The starting design is a 65-residue helical minibinder that sits against a bacterial DinB-like domain-containing protein.

Target sequence: MTVYSSTKEFEGASFVKASFKGATIRFSDVSGMKMRSVDVDGLDIDSHDLFFGSLLVNGVDVVPLVDAELNRQFPGRELQKAQTPEGLREGWVAVQAAWQETVDSTPSELVDEHVPDEWSLAQTLRHLILATDAWLGGGILRRSQPFHEIGQIFSGAEEMGFDMSIFRTEPPSYQEVLAVRAERQQQVTDFLATATPELLAEERQNPWGGDDWRPSVGDCIRVILEEEWAHLRYIRRDLALLS

Starting design: MRSFLELIQALARGSSEEVRRELRENFPRAAFQVENIIDKYKAKGVPVREILRILWIFFSRLPPS

Computed backbone of the complex, before any changes:
Amino acid sequence: MTVYSSTKEFEGASFVKASFKGATIRFSDVSGMKMRSVDVDGLDIDSHDLFFGSLLVNGVDVVPLVDAELNRQFPGRELQKAQTPEGLREGWVAVQAAWQETVDSTPSELVDEHVPDEWSLAQTLRHLILATDAWLGGGILRRSQPFHEIGQIFSGAEEMGFDMSIFRTEPPSYQEVLAVRAERQQQVTDFLATATPELLAEERQNPWGGDDWRPSVGDCIRVILEEEWAHLRYIRRDLALLS
Amino acid sequence: MRSFLELIQALARGSSEEVRRELRENFPRAAFQVENIIDKYKAKGVPVREILRILWIFFSRLPPS
């Protein structure tokens, strides 16, 4: 099996009478590709940038349709863009309830299972701990070292300047994961209870460092909501495959 | 010499072959994806602040390698 990595050799390429049946494309850019007269049965697209552009299927831009359907499947998801304290509080309640359903319904034997190259439920919850620590602890609350040691760090974090010595090398118990997750969820809840339009507008530092981007408090909360909904979708997709 | 984060922000602000060379030489595993994302969204007129947010989202959703 041939593996192509870190290559631009296919930019502008033409494929005629070719088969890509069963191919896997990951961490790659297919923007601007035109596919005409193609068979697409079983094509599965999961995109990080879907909502920053357009996607034509038979001439129809399906991005608004996908967004609307995701909001139907995940009630309250539309509030991840809320600009008011009330909208953010309501959105947080909705996503916590949706997460609780997934956690409560997952058998203990599945919490460490994963689809290849995807996070398990336990790893996903640990990553949400990290995301909350970065944006609430570091960004909003300005803690100099906000990260809990059980946070699930993402690929490339060391290169980005994260201090990897903070993070535990042995995985925690699922009970510890749930306890730390619940405590962080309570911190977000408590913060949002005090939020005002004036507080949400205040500038904070970004997790990348430097002065080029100064997110508002509200922007930090919206990133937390985006992380919560996105990873809920990923884990529900993957748990369905594992069951 | 500049950190990974300083190089990302410098590239997002304005293109420079010196910044790209430094990024590729010192952070070869990330350089391809960072340059691709930054160039794409700069060409679409996305402000620097949003490009940095997009990079956070992209990297924060990657599984451990």

The binder's helix 4 supplies much of the interface, setting W56 among target A134, W135, F154 and W208, and F59 against target F154 and M160. Helix 1 reaches from target M160 to D212, helix 3 meets target D29 and D49, and the binder's tail rests on target W119. All structures and outcomes here come from computational assessment of the interface, not from experiment.

## Step 1: Q to Y at position 9

Replacing Q with Y at position 9, in helix 1, is predicted to be neutral. Glutamine hydrogen bonds to the backbone of target G209, whereas tyrosine bonds to target N206, and both lie against target D212. Binder R49 also gains a salt bridge to target D219, but with no net advantage the starting design remains the running best.

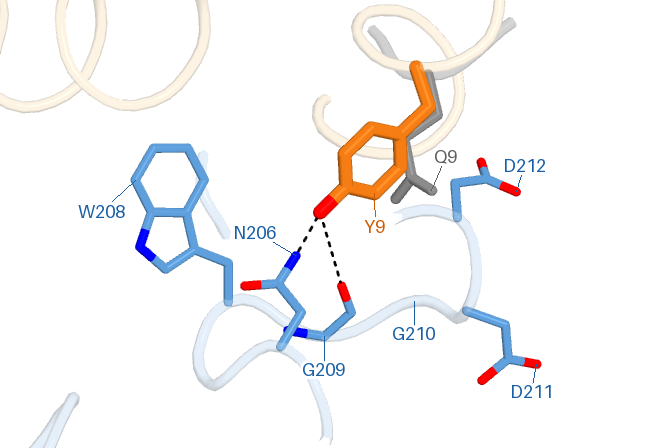
Q to Y at position 9 near target N206, G209 and D212, with the old side chain gray, the new one orange and target residues blue. Only one of the repeated predictions is pictured each time, with dashes for its possible hydrogen bonds; the text follows the consensus of the predictions, so the two can differ.

## Step 2: Q to R at position 9

Q to R at the same position also has a neutral predicted effect. Arginine keeps the bond to target G209 and adds a salt bridge to target D212. The cost of taking charges out of water may offset their attraction. Q9 stays.

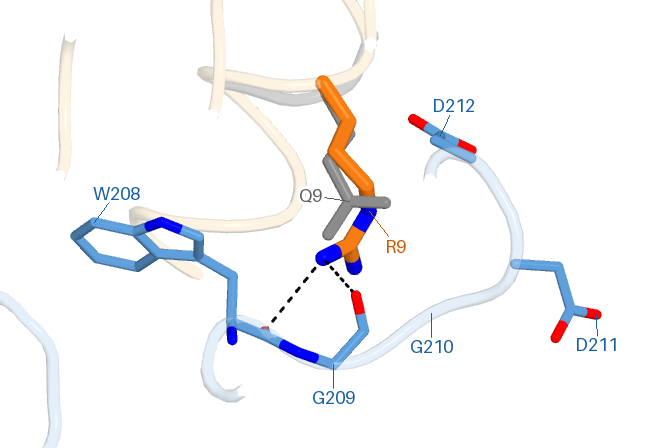
Q to R at position 9, beside target G209 and D212.

## Step 3: R to S at position 49

In helix 4, R to S at position 49 is predicted to be beneficial, giving a new running best. Both residues touch target W213, so the contacts do not explain the gain. Possibly a short side chain fits here without the cost of immobilizing a long, flexible one.

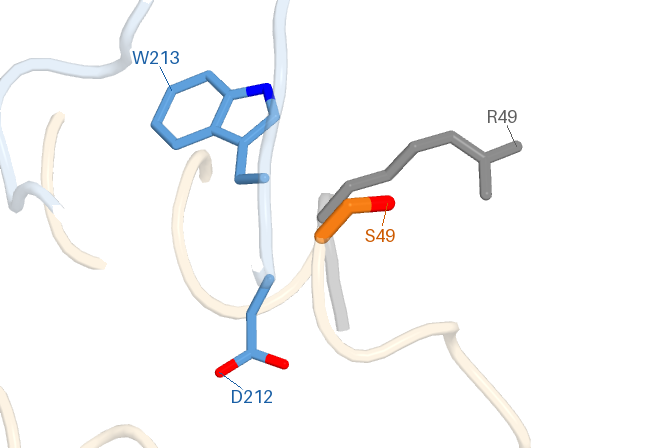
R to S at position 49, with target D212 and W213.

## Step 4: L to E at position 55

The prediction for L to E at position 55, in helix 4, is deleterious. Leucine lies against target W208, while glutamate finds no lasting partner, and binder I8 and L52 lose their contacts with that tryptophan too. A carboxylate is probably a poor substitute for nonpolar cover on the ring. L55 is kept.

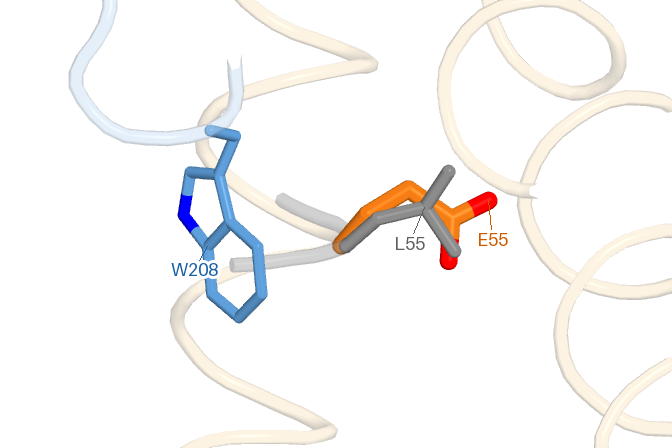
L to E at position 55, next to target W208.

## Step 5: Positions 49 and 52

Together, S to A at position 49 and L to F at position 52 are predicted to be neutral. Both helix 4 positions still meet target W213. Position 52 gives up its contact with target D212 and its backbone hydrogen bond to target W208, while binder W56 trades target P207 for A131. The individual effects cannot be separated, and neither replacement is carried forward.

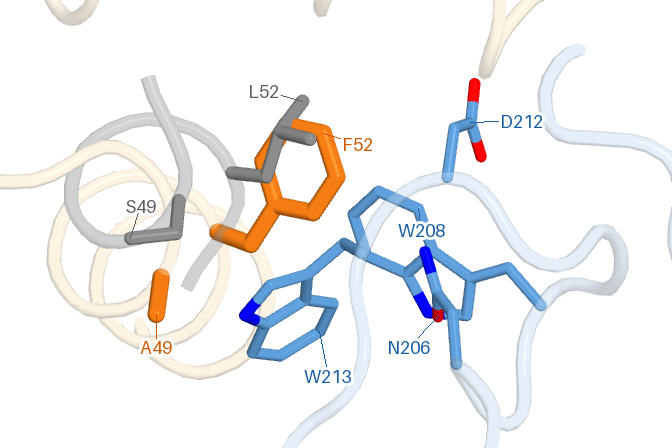
S to A at position 49 and L to F at position 52, near target W208, D212 and W213.

## Step 6: R to Q at position 53

Changing R to Q at position 53, in helix 4, is predicted to be deleterious. Glutamine preserves the packing against target W213 but loses the salt bridge to target E226, and binder W56 slips from target A134 and P207. The positive charge seems to matter here, and the running best retains R53.

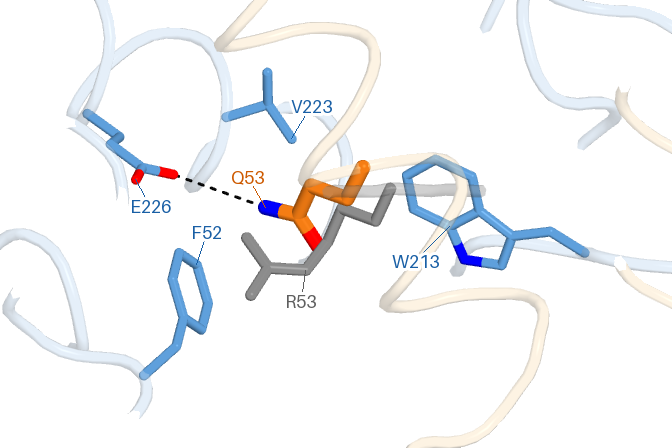
R to Q at position 53, with target W213 and E226.

## Step 7: A to Y at position 30

A to Y at position 30, in helix 3, comes out as beneficial in the prediction. Alanine only grazes target E159. Tyrosine spreads over the target loop at S155, G156 and E159, hydrogen bonding to S155 and the backbone of G156. This new coverage apparently outweighs losses elsewhere, including the salt bridge from binder K40 to target D29. Y30 joins the running best.

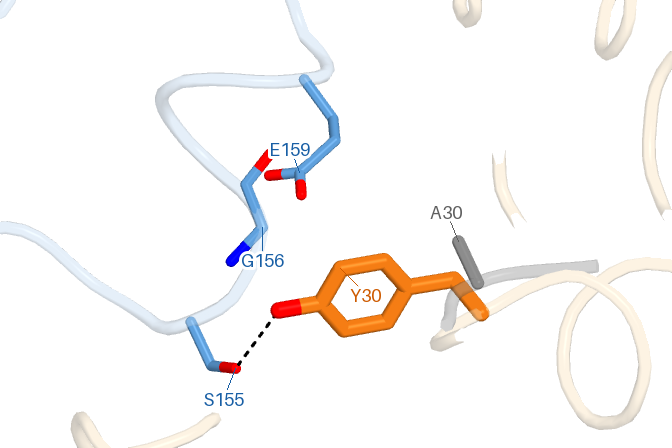
A to Y at position 30, beside target S155, G156 and E159.

## Step 8: Y to W at position 30

Going from Y to W at position 30 is predicted to be beneficial, and W30 is carried forward. Tryptophan covers the same three target residues but exchanges tyrosine's hydrogen bonds for one to target E159. The backbone of binder P63 also gains a bond to target S155. The broader ring, with an NH suited to an acidic neighbor, may match this loop more closely.

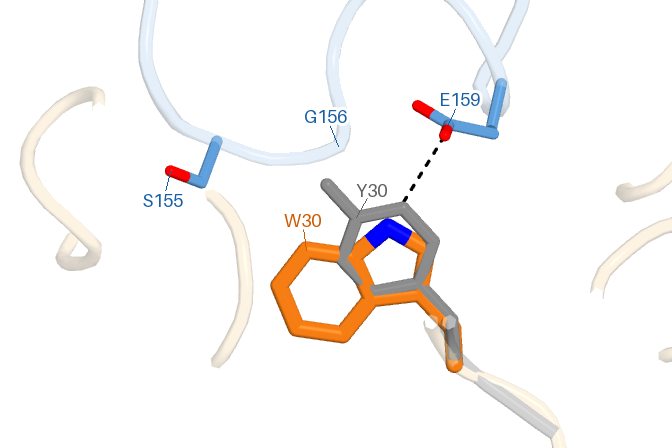
Y to W at position 30, with target S155, G156 and E159.

## Step 9: F to T at position 59

Replacing F with T at position 59, in helix 4, is predicted to be strongly deleterious. Phenylalanine spans target F154 and M160, whereas threonine reaches only M160. Binder I8 and L55 also come away from target W208. The small polar side chain probably leaves a gap in a shared hydrophobic cluster, which new polar contacts from helix 3 cannot make up for. F59 stays.

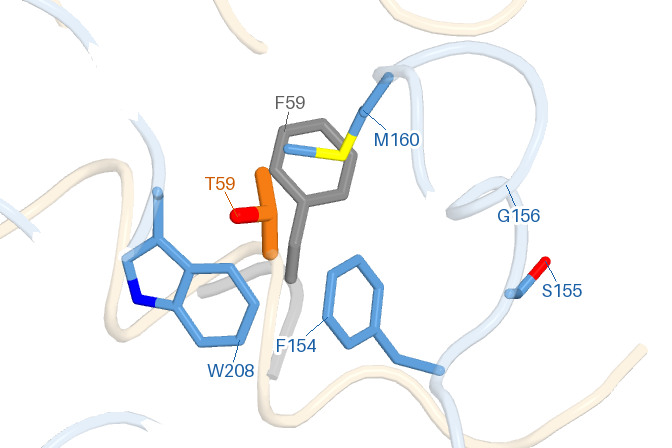
F to T at position 59, among target F154, M160 and W208.

## Step 10: I to L at position 57

A neutral outcome is predicted for I to L at position 57, in helix 4. Isoleucine just brushes target E226 and E227, while leucine sits against them and binder S60 gains a hydrogen bond to E227. Nonpolar contact with acidic residues may be worth little, and the running best is unchanged.

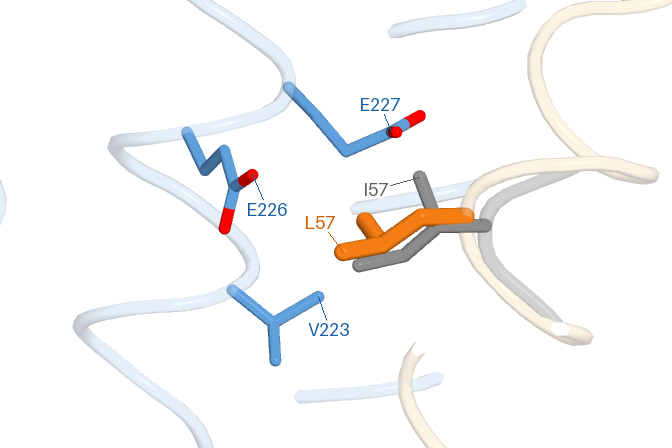
I to L at position 57, near target V223, E226 and E227.

## Step 11: Q to F at position 9

Back in helix 1, Q to F at position 9 is predicted to be deleterious and is not kept. In the running best, glutamine only skims target G209, G210 and D212. Phenylalanine presses against target W208 and D212, while binder V48 and L52 lose touch with D212. Since tyrosine and arginine are tolerated, this site may prefer a polar tip, although those comparisons use an earlier design.

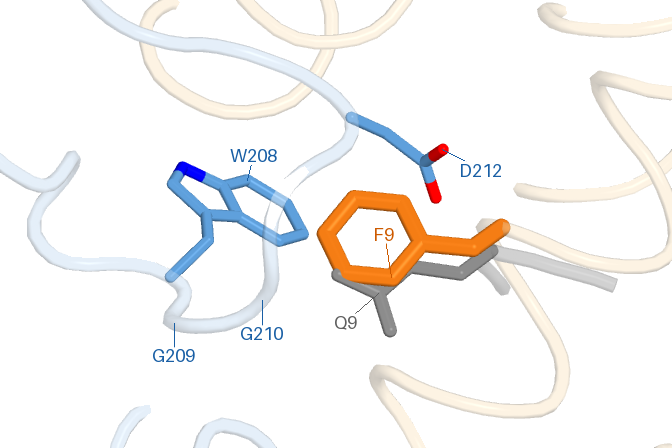
Q to F at position 9, with target W208, G209 and D212.

## Step 12: Positions 3 and 4

S to N at position 3 and F to L at position 4 are jointly predicted to be beneficial, and both enter the running best. Serine, in the loop before helix 1, has no stable target contact, but asparagine rests on target M160 and hydrogen bonds to its backbone. Leucine keeps phenylalanine's contacts with target E159 and M160 and adds a backbone-to-backbone bond with E159. Binder L5 also reaches target M160, and binder F59 reaches target W208. The pair may seat this end of the binder more snugly, though neither replacement can be credited alone.

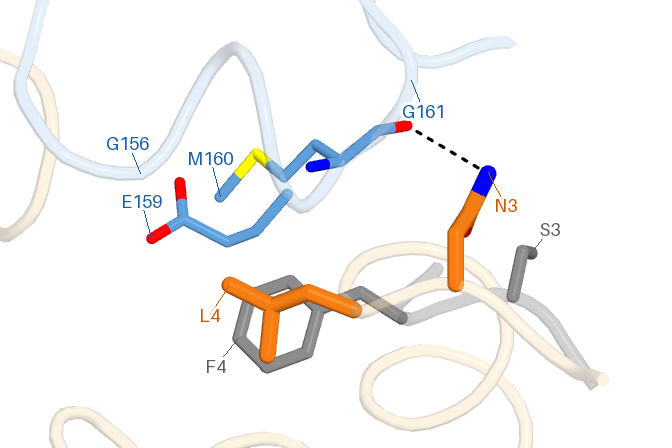
S to N at position 3 and F to L at position 4, beside target E159, M160 and G161.

## Step 13: P to Q at position 63

In the binder's tail, P to Q at position 63 is predicted to be neutral. Both residues contact target E118 and W119. Glutamine adds target D117 and bonds to the backbone of W119, but proline's backbone bond to target S155 is gone. This looks like an even trade, and P63 remains.

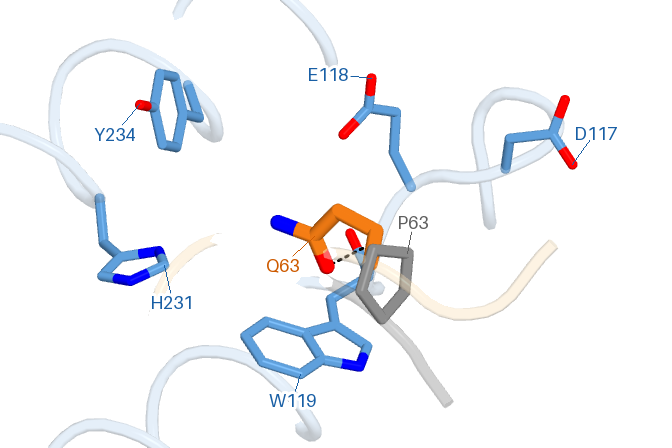
P to Q at position 63, near target D117, E118 and W119.

## Step 14: L to K at position 4

L to K at position 4 has a deleterious predicted effect. Lysine still touches target E159 and M160 and bonds to the E159 backbone. However, binder N3 loses its hold on target M160, and binder W30 leaves target G156. Despite the nearby acid, no salt bridge appears, and the charged chain may instead unsettle its neighbors. L4 is retained.

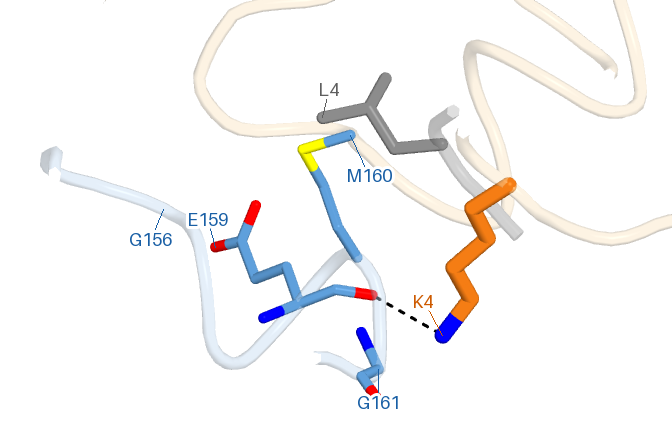
L to K at position 4, with target G156, E159 and M160.

## Step 15: W to N at position 30

Replacing W with N at position 30 is predicted to be strongly deleterious. The packing against target S155 and G156 and the hydrogen bond to target E159 all vanish, leaving only a faint touch on E159. Binder R61 also loses its salt bridge to target E226. Like alanine, asparagine seems too small to cover this loop, and W30 stays.

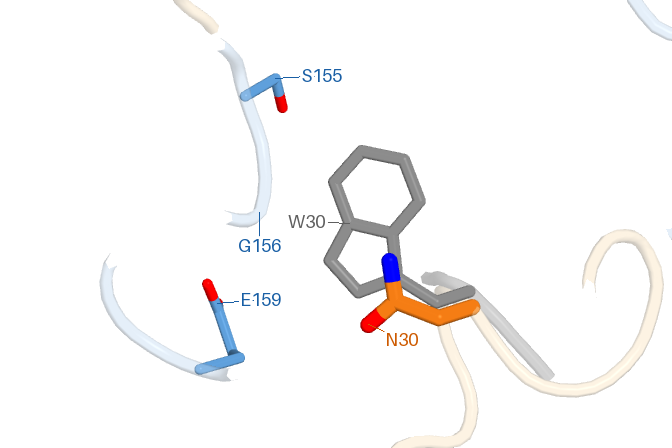
W to N at position 30, near target S155, G156 and E159.

## Step 16: R to H at position 13

For R to H at position 13, in helix 1, the predicted effect is deleterious. Both residues lie against target D212, but histidine offers a hydrogen bond where arginine forms a salt bridge. Binder W56 and F59 also lose target W213 and W208, respectively. A shorter, mostly uncharged side chain probably holds this loop less well. The running best keeps R13.

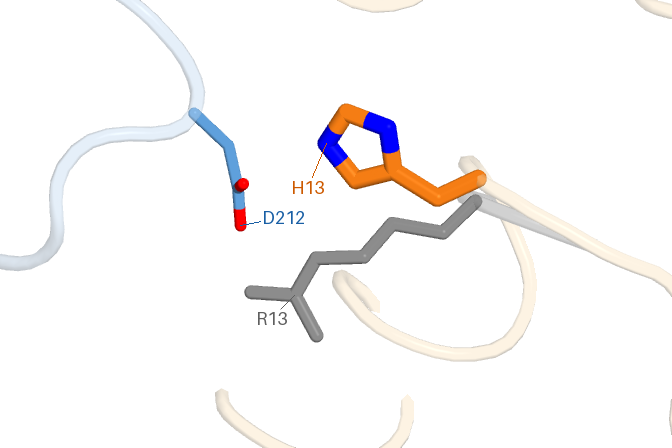
R to H at position 13, beside target D212.

## Step 17: Positions 30 and 33

Combining W to F at position 30 with Q to F at position 33, both in helix 3, is predicted to be deleterious. Binder F30 covers target S155, G156 and E159, but its ring cannot donate tryptophan's hydrogen bond. Position 33 touches target F27 either way. The missing bond is a plausible cause, although the pairing prevents a firm attribution, and neither replacement is kept.

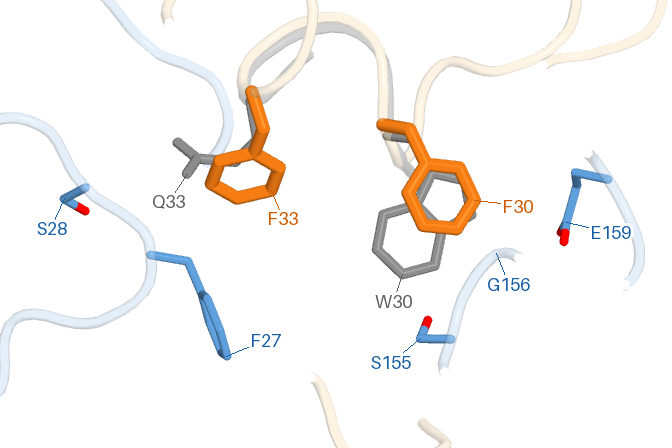
W to F at position 30 and Q to F at position 33, with target F27, S155, G156 and E159.

## The resulting design

The best design overall is the running best from step 12. It carries S to N at position 3, F to L at position 4, A to W at position 30 and R to S at position 49. It is predicted to be far better than the start, and its interface is modelled with confidence.

Final design: MRNLLELIQALARGSSEEVRRELRENFPRWAFQVENIIDKYKAKGVPVSEILRILWIFFSRLPPS

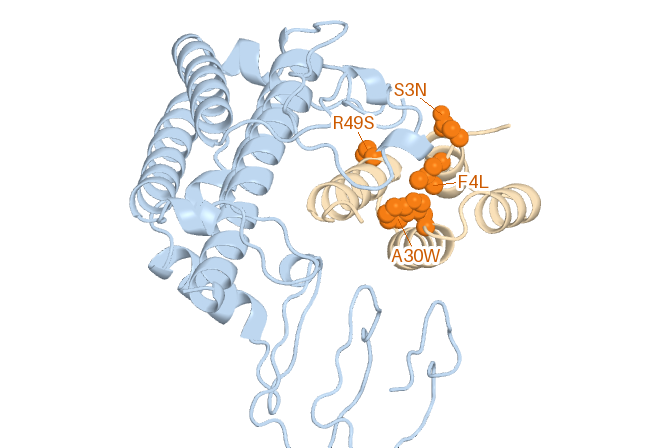
The final complex, with the target pale blue, the binder pale orange and side chains that differ from the start as orange spheres.

Against this target, the predictions favor a hydrophobic center on helix 4, with binder L55, W56 and F59 covering target F154, M160 and W208. The case for W56 rests on its contacts alone. At binder position 30, they favor a large aromatic that can also hydrogen bond to the target loop from S155 to E159, with tryptophan the best of those tried.

Around that center, the predictions favor arginine at binder positions 13 and 53, paired with target D212 and E226, respectively. They also favor the binder pair N3 and L4 along target E159 and M160, and a small residue such as serine at position 49. Extra contacts at positions 9, 57 and 63 bring no predicted gain. The replacements to avoid are glutamate at position 55, lysine at 4, phenylalanine at 9, those that remove the charge at 13 or 53 and, above all, small polar residues in place of the rings at 30 and 59.